The target was an M67 family peptidase from Thermoprotei.

Target sequence: MGIRKCRKPLKVKKEILNAILCEAKRNSIEICGLLFGTISKESFNVLSYALIRNVENSPISFKMDPREMFSEIIKHRNKSMDIVGLFHSHMTSVAPSTKDLYYMRLWNVPWLIVDRRGNFSAYIIENDELCLVETIVVE

Starting nanobody, numbered sequentially along the chain: QVQLVETGGGLVQPGGSLRLSCTASGFIFSDFIMTWYRQAPGKQRELVAVISSDGGYSNYTDSVRGRFTISRDNTKNMVYLQMNSLKPEDTAVYYCNVLILRSWGQGTQVTVSS

The two are predicted to dock like this:
């Protein structure tokens, strides 16, 4: 790690993280989706997730299906949950790609990147600077 | 530097129409899903409409479905909200966004009253 650590961690239940890692392992293309929950002064709290269809069907890139995104956003707002992060998988590395960095500047929530081997890291851009977001796994 | 500037609001009678515009700069507009949100006094900001990056998919909350139409012009970096059959309940400040931008512009006030 040579990246500055952000102050606000991503807190995720073990069962959610394990489900995402399992999906990444089972797929030969990039998976992607949304993390839902609450944002407090102390943390981004992940309470739910939604796997969203990757319309690119690619091992090296992703694009979320907009109709599934809309459906999940509305469903979670009805439960008083907001988007607190995104996730997607990479085949070889858990570092953000150039394309990831481009979108992260506008979609300014933690991006959880996982690989097919059980590795994961989270990132956010703050003040035009890439920061490592500590992932705290809770029971 | 990302900027989203909303215009086209105003005072209108019930049953009337308004067309809101949003001018985007500081990013490649055609790469992003665009949304309209609104916020009435004392209420939480709510999602109103979404449009996919190429304009091929759009959707609306139930309270505005059939009355509002979202559209975009990727050559002009503009997103629009055509609002027909306006009701007093539509009174709010309207904002455009790229779905999850955590900072907001000033928005444009829509007031529906007789």
């Amino acid at each position: 790690m040579g990246i500055r650590k952000c102050r606000k961690p991503l807190k995720v239940k073990k069962e959610i993280l394990n489900a995402i890692l399992c999906e990444a392992k089972r797929n030969s293309i990039e998976i992607c989706g949304l993390l839902f929950g609450t944002i407090s002064k102390e943390s981004f709290n992940v309470l739910s997730y939604a796997l969203i269809r990757n319309v690119e069907n690619s091992p090296i890139s992703f694009k979320m299906d907009p109709r599934e995104m809309f459906s999940e956003i509305i469903k979670h707002r009805n439960k008083s949950m907001d988007i607190v992060g995104l996730f997607h998988s990479h085949m070889t590395s858990v570092a953000p790609s150039t394309k990831d960095l481009y979108y992260m500047r506008l979609w300014n929530v933690p991006w959880l990147i996982v690989d097919r081997r059980g590795n994961f890291s989270a990132y956010i851009i703050e003040n035009d600077e890439l920061c490592l977001v500590e992932t705290i796994v809770v029971e | 530097q990302v900027q989203l500037v909303e215009t086209g609001g105003g005072l209108v009678q019930p049953g009337g129409s308004l067309r809101l515009s949003c001018t985007a700069s500081g990013f490649i507009f055609s790469d992003f899903i665009m949304t309209w949100y609104r916020q009435a006094p004392g209420k939480q900001r709510e999602l109103v409409a979404v449009i996919s990056s190429d304009g091929g998919y759009s959707n609306y909350t139930d309270s505005v479905r059939g009355r509002f139409t979202i559209s975009r012009d990727n050559t002009k970096n503009m997103v629009y909200l055509q609002m027909n059959s306006l009701k007093p309940e539509d009174t709010a400040v309207y904002y455009c966004n790229v779905l999850i931008l955590r900072s907001w512009g000033q928005g444009t006030q829509v007031t529906v009253s007789s």

All structures and changes in binding described here were computed, and none was measured in an experiment.

## Variant 1: Phe27

Changing the binder's phenylalanine 27 to methionine lowered predicted affinity relative to the starting design. The CDR1 ring had rested against the target's Leu106, whereas methionine found no lasting partner, perhaps because it was more flexible. The backbone hydrogen bond from binder Val98 to target Trp107 also disappeared.

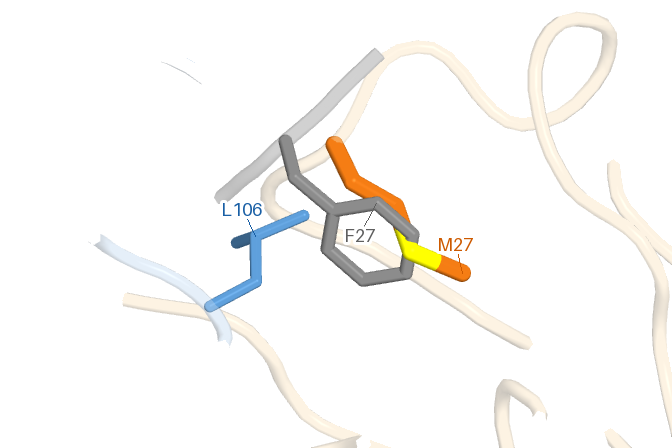
Phenylalanine 27 to methionine beside target Leu106, with the old side chain gray, the new one orange and the target blue. In every panel, a dashed line is a polar contact in that particular model; some don't hold up in repeat predictions, and the text doesn't count them.

## Variant 2: Asp31

With aspartate 31 changed to glycine, computed binding went down sharply. This CDR1 aspartate had hydrogen-bonded to the target's Tyr102 and leaned on Tyr103. Glycine had no side chain for either job, but the variant could not be placed reliably on the target, so that explanation remained tentative.

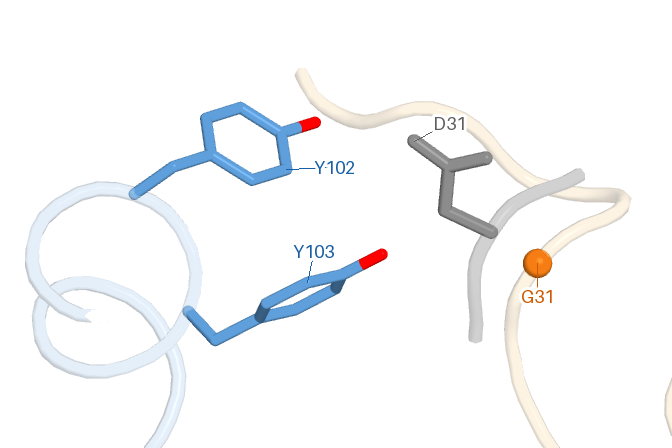
Aspartate 31 to glycine, with target Tyr102 and Tyr103.

## Variant 3: Ser53

Serine 53 to arginine, in CDR2, gave weaker predicted binding. Serine had hydrogen-bonded to the target's Lys63. Arginine still touched that lysine but brought two positive charges together, a likely source of repulsion. Elsewhere, binder Val2, Val98 and Ile100 lost contacts with target Leu106, Trp107 and Val109, respectively.

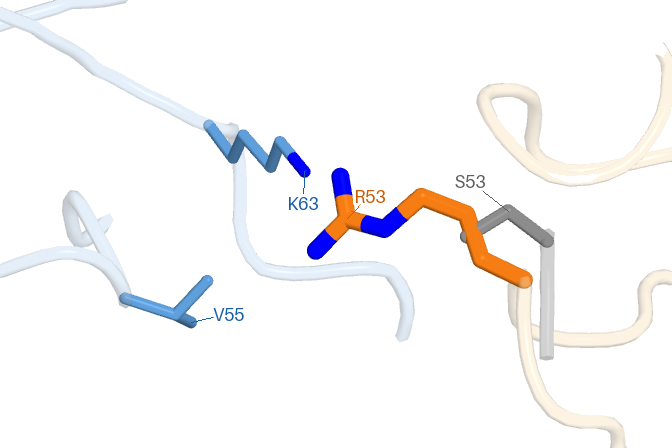
Serine 53 to arginine, with target Val55 and Lys63.

## Variant 4: Asp31

Aspartate 31 to asparagine ranked lower than the baseline. Despite its similar size, the neutral amide only grazed target Tyr102 and Tyr103. The hydrogen bond to Tyr102 was gone, as was the one from binder Val98 to target Trp107. A charged carboxylate was probably the better acceptor for the tyrosine hydroxyl.

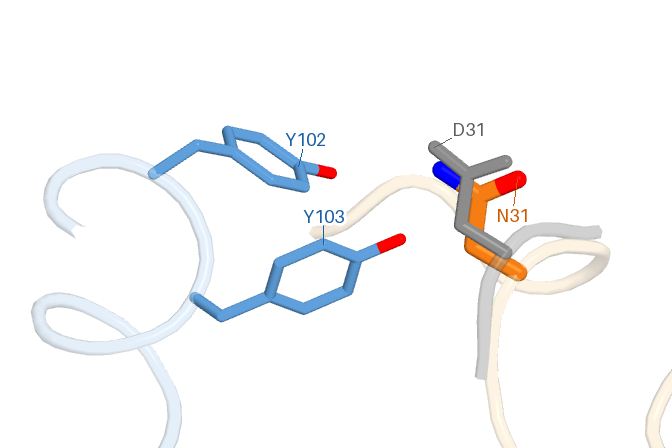
Aspartate 31 to asparagine, with target Tyr102 and Tyr103.

## Variant 5: Tyr57

The predicted effect of tyrosine 57 to histidine was strongly negative. The CDR2 tyrosine had lain against Pro66 and Arg67 on a target helix. No dependable arrangement of the complex emerged with histidine, so the contacts could not explain the drop.

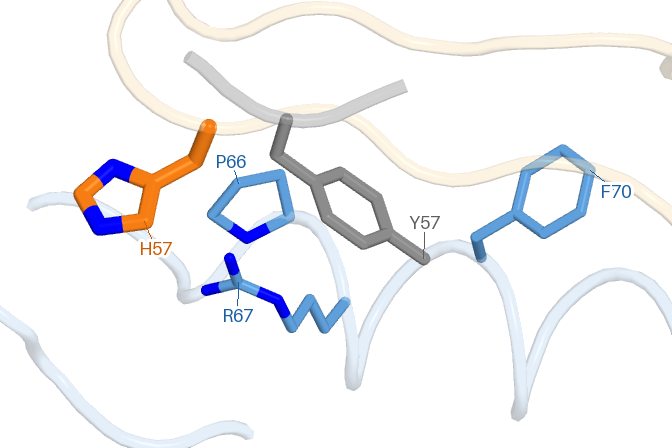
Tyrosine 57 to histidine, with target Pro66, Arg67 and Phe70.

## Variant 6: Val50

Changing valine 50 to aspartate raised predicted affinity, and this variant became the baseline. The CDR2 valine had touched only the target's Phe70. Aspartate kept that contact, reached Ile74 and formed a salt bridge with Arg77, a charge pairing that plausibly drove the gain.

The nanobody also shifted on the target. Its Asp31 gained a salt bridge with Lys63, while its Ile33 met Phe70 and its framework Leu47 met Arg77. In exchange, binder Val2 left Leu106, Phe32 left Tyr102, and Ile28 lost its backbone hydrogen bond to that tyrosine.

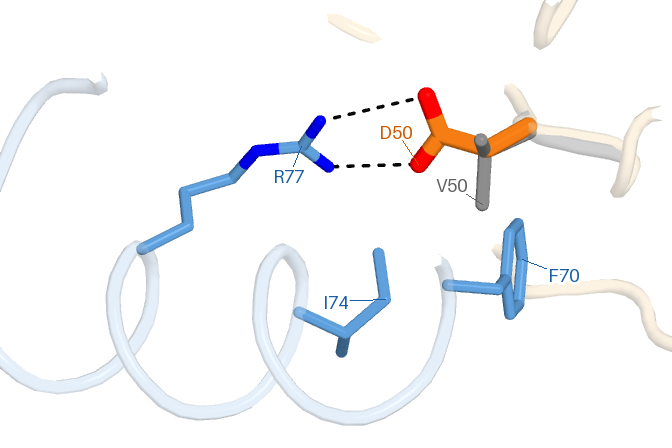
Valine 50 to aspartate, with the old binder overlaid on the new pose and target Phe70, Ile74 and Arg77 drawn.

## Variant 7: Ile100

Computed binding went up with isoleucine 100 to threonine, which joined Asp50 in the baseline. In the shifted pose, this CDR3 isoleucine had contacted only the target's Trp107. Threonine preserved that contact, hydrogen-bonded to the backbone of target Leu106 and paired backbone to backbone with Asn108.

Binder Arg102 also engaged Asn108, and Ile28 recovered its bond to target Tyr102, although binder Leu101 left Trp107. The smaller side chain may have let CDR3 settle more closely along the target loop.

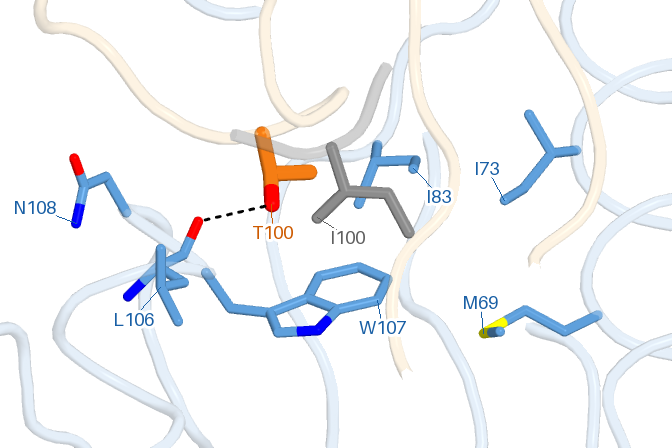
Isoleucine 100 to threonine, with target Met69, Ile73, Ile83, Leu106, Trp107 and Asn108.

## Variant 8: Phe32

Predicted binding was weaker after phenylalanine 32 was changed to arginine. The CDR1 ring had nestled among the target's Tyr103, Leu106 and Trp107. Arginine kept the last two and hydrogen-bonded to the Leu106 backbone, while binder Leu99 reached target Ile83. However, binder Ile28 lost its hold on Tyr102, and Asp31 its hydrogen bond to Tyr103. A flexible, charged chain seemed a poor fit for this largely nonpolar patch.

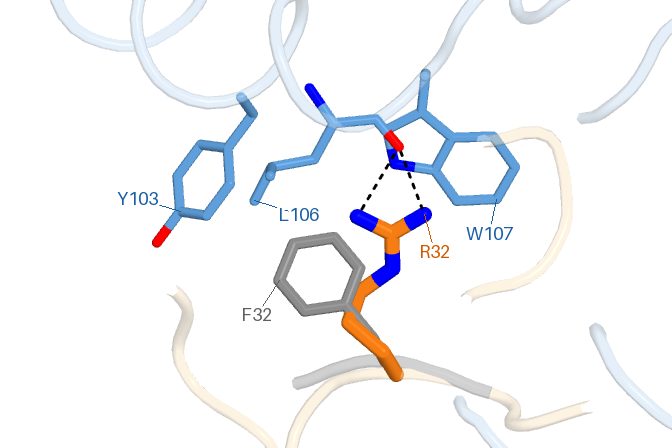
Phenylalanine 32 to arginine, with target Tyr103, Leu106 and Trp107.

## Variant 9: Thr100

Threonine 100 to glycine had a negative predicted effect. The backbone pairing with target Asn108 survived, but the Trp107 contact and the hydrogen bond to Leu106 went with the side chain. Binder Ile28 and Arg102 lost backbone hydrogen bonds too, and Asp31 no longer pressed against target Tyr103. Backbone pairing alone apparently could not seat the loop as well.

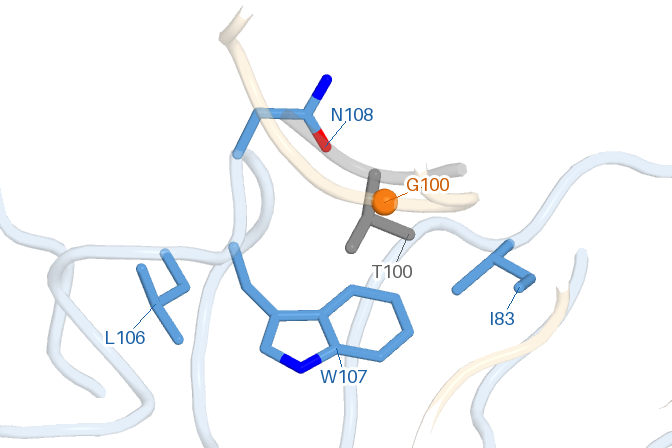
Threonine 100 to glycine, with target Ile83, Leu106, Trp107 and Asn108.

## Variant 10: Asp50

Aspartate 50 to glutamine ranked far lower than the baseline. Aspartate had touched target Phe70 and paired with Arg77, and neutral glutamine could not form that salt bridge. The variant's placement was too uncertain to read contacts from. Since uncharged valine had supported a bound model, glutamine's length or polarity may also have mattered.

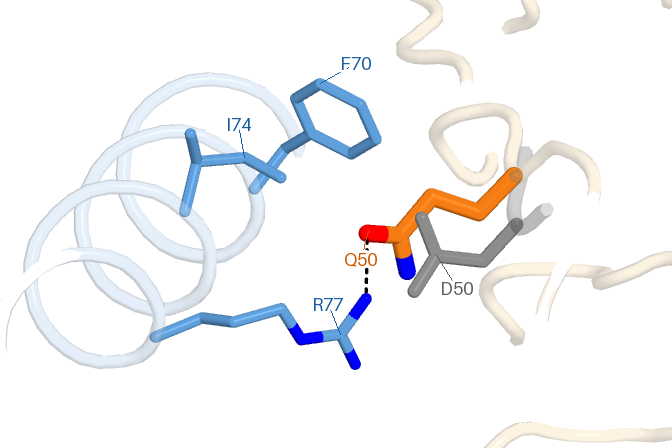
Aspartate 50 to glutamine, with target Phe70, Ile74 and Arg77.

## Variant 11: Asp31

On the baseline carrying Asp50 and Thr100, aspartate 31 to asparagine made predicted affinity much lower. Asparagine retained a hydrogen bond to target Tyr103 but lost the close packing against it and the salt bridge with Lys63. Backbone bonds from binder Ile28 and Arg102 also vanished. The penalty exceeded that in variant 4, plausibly because the aspartate's charge now had a direct partner.

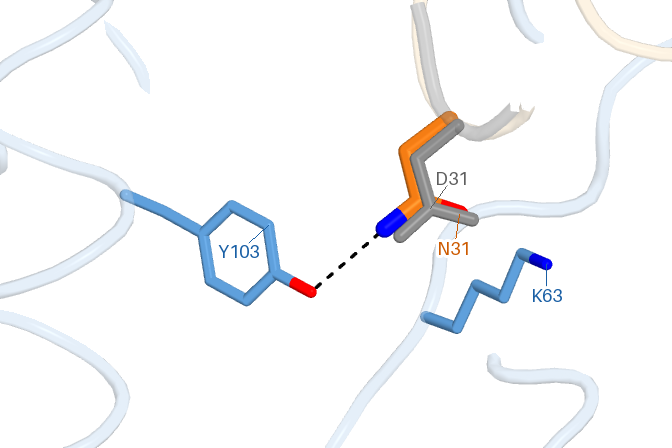
Aspartate 31 to asparagine, with target Lys63 and Tyr103.

## Variant 12: Tyr57

Tyrosine 57 to aspartate left computed binding essentially unchanged, and the baseline kept its tyrosine. That residue had hydrogen-bonded to target Arg67 and rested on both Arg67 and Phe70. Aspartate touched only Phe70 and formed no salt bridge with the arginine. The ring thus looked dispensable in this pose, though the contacts did not reveal why histidine had fared so badly on the starting design.

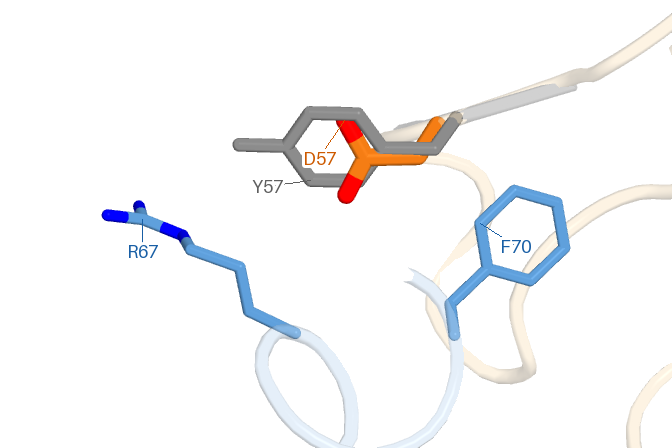
Tyrosine 57 to aspartate, with target Arg67 and Phe70.

## Variant 13: Phe32

Changing phenylalanine 32 to tyrosine made predicted binding much weaker. Of the target's Tyr103, Leu106 and Trp107, the new ring held only Leu106. Binder Ile28 and Arg102 lost backbone hydrogen bonds, and Asp31 eased away from Tyr103. Together with the arginine result, this suggested a snug site with little room for extra length or polarity.

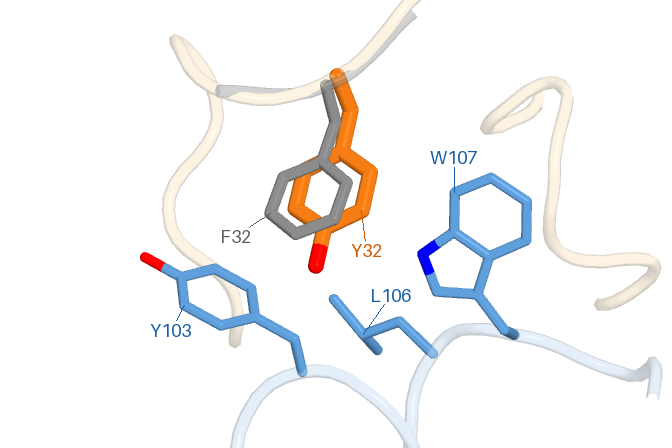
Phenylalanine 32 to tyrosine, with target Tyr103, Leu106 and Trp107.

## Variant 14: Thr100

Threonine 100 to leucine ranked higher and was carried into the baseline. Leucine gave up the hydrogen bond to target Leu106 but kept the Asn108 backbone pairing and extended its reach from Trp107 to Ile83 and Val109. Filling this hydrophobic patch probably outweighed the lost bond. Shape seemed to matter too, since isoleucine, which branches closer to the backbone, had ranked below threonine.

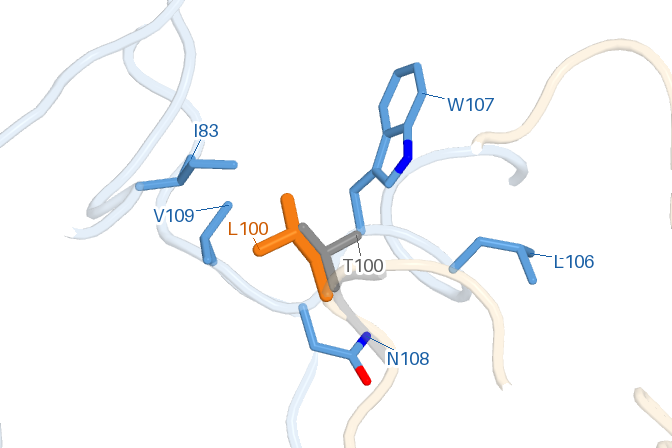
Threonine 100 to leucine, with target Ile83, Leu106, Trp107, Asn108 and Val109.

## Variant 15: Ser52

Computed binding fell steeply with serine 52 to tyrosine. The small CDR2 serine had sat against target Phe70. Tyrosine instead met Pro66 and hydrogen-bonded to the Arg67 backbone, and the nanobody moved, probably to accommodate the ring.

Binder Asp31 traded its bonds with target Lys63 and Tyr103 for one to Tyr102, while Ile28 lost its backbone bond to Tyr102. New contacts from binder Ile33 to Pro66 and Gln44 to Arg77 evidently did not compensate.

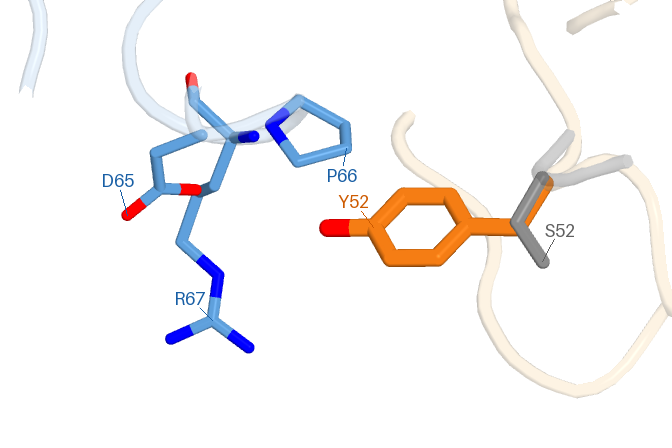
Serine 52 to tyrosine, with the old binder overlaid on the new pose and target Asp65, Pro66 and Arg67 drawn.

## What the predictions favored

The best design was variant 14, combining valine 50 to aspartate with isoleucine 100 to leucine. Its predicted binding was far stronger than the starting design's, and its interface was modelled with confidence.

Final sequence: QVQLVETGGGLVQPGGSLRLSCTASGFIFSDFIMTWYRQAPGKQRELVADISSDGGYSNYTDSVRGRFTISRDNTKNMVYLQMNSLKPEDTAVYYCNVLLLRSWGQGTQVTVSS

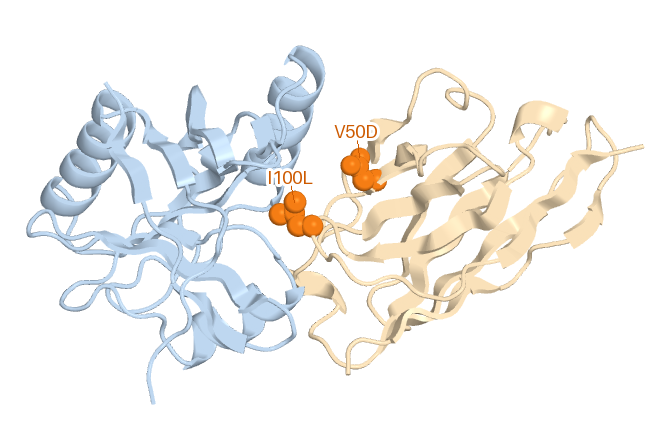
The final complex, with the target pale blue, the binder pale orange and the side chains that differ from the start as orange spheres.

The predictions favored aspartates at binder positions 31 and 50, paired with the target's Lys63 and Arg77. Against the target's nonpolar surface, they preferred phenylalanine at 27 beside Leu106, phenylalanine at 32 among Tyr103, Leu106 and Trp107, and leucine at 100 spanning Ile83, Trp107 and Val109. Backbone hydrogen bonds from CDR1 to Tyr102 and from CDR3 to Leu106 and Asn108 accompanied that packing.

Binder position 57 accepted either tyrosine or aspartate in the later pose, although histidine did poorly in the earlier one. The predictions argued against neutral amides in place of either key aspartate, glycine at 31 or 100, a longer polar side chain at 32, bulk at 52, and a positive charge at 53 beside the target's Lys63.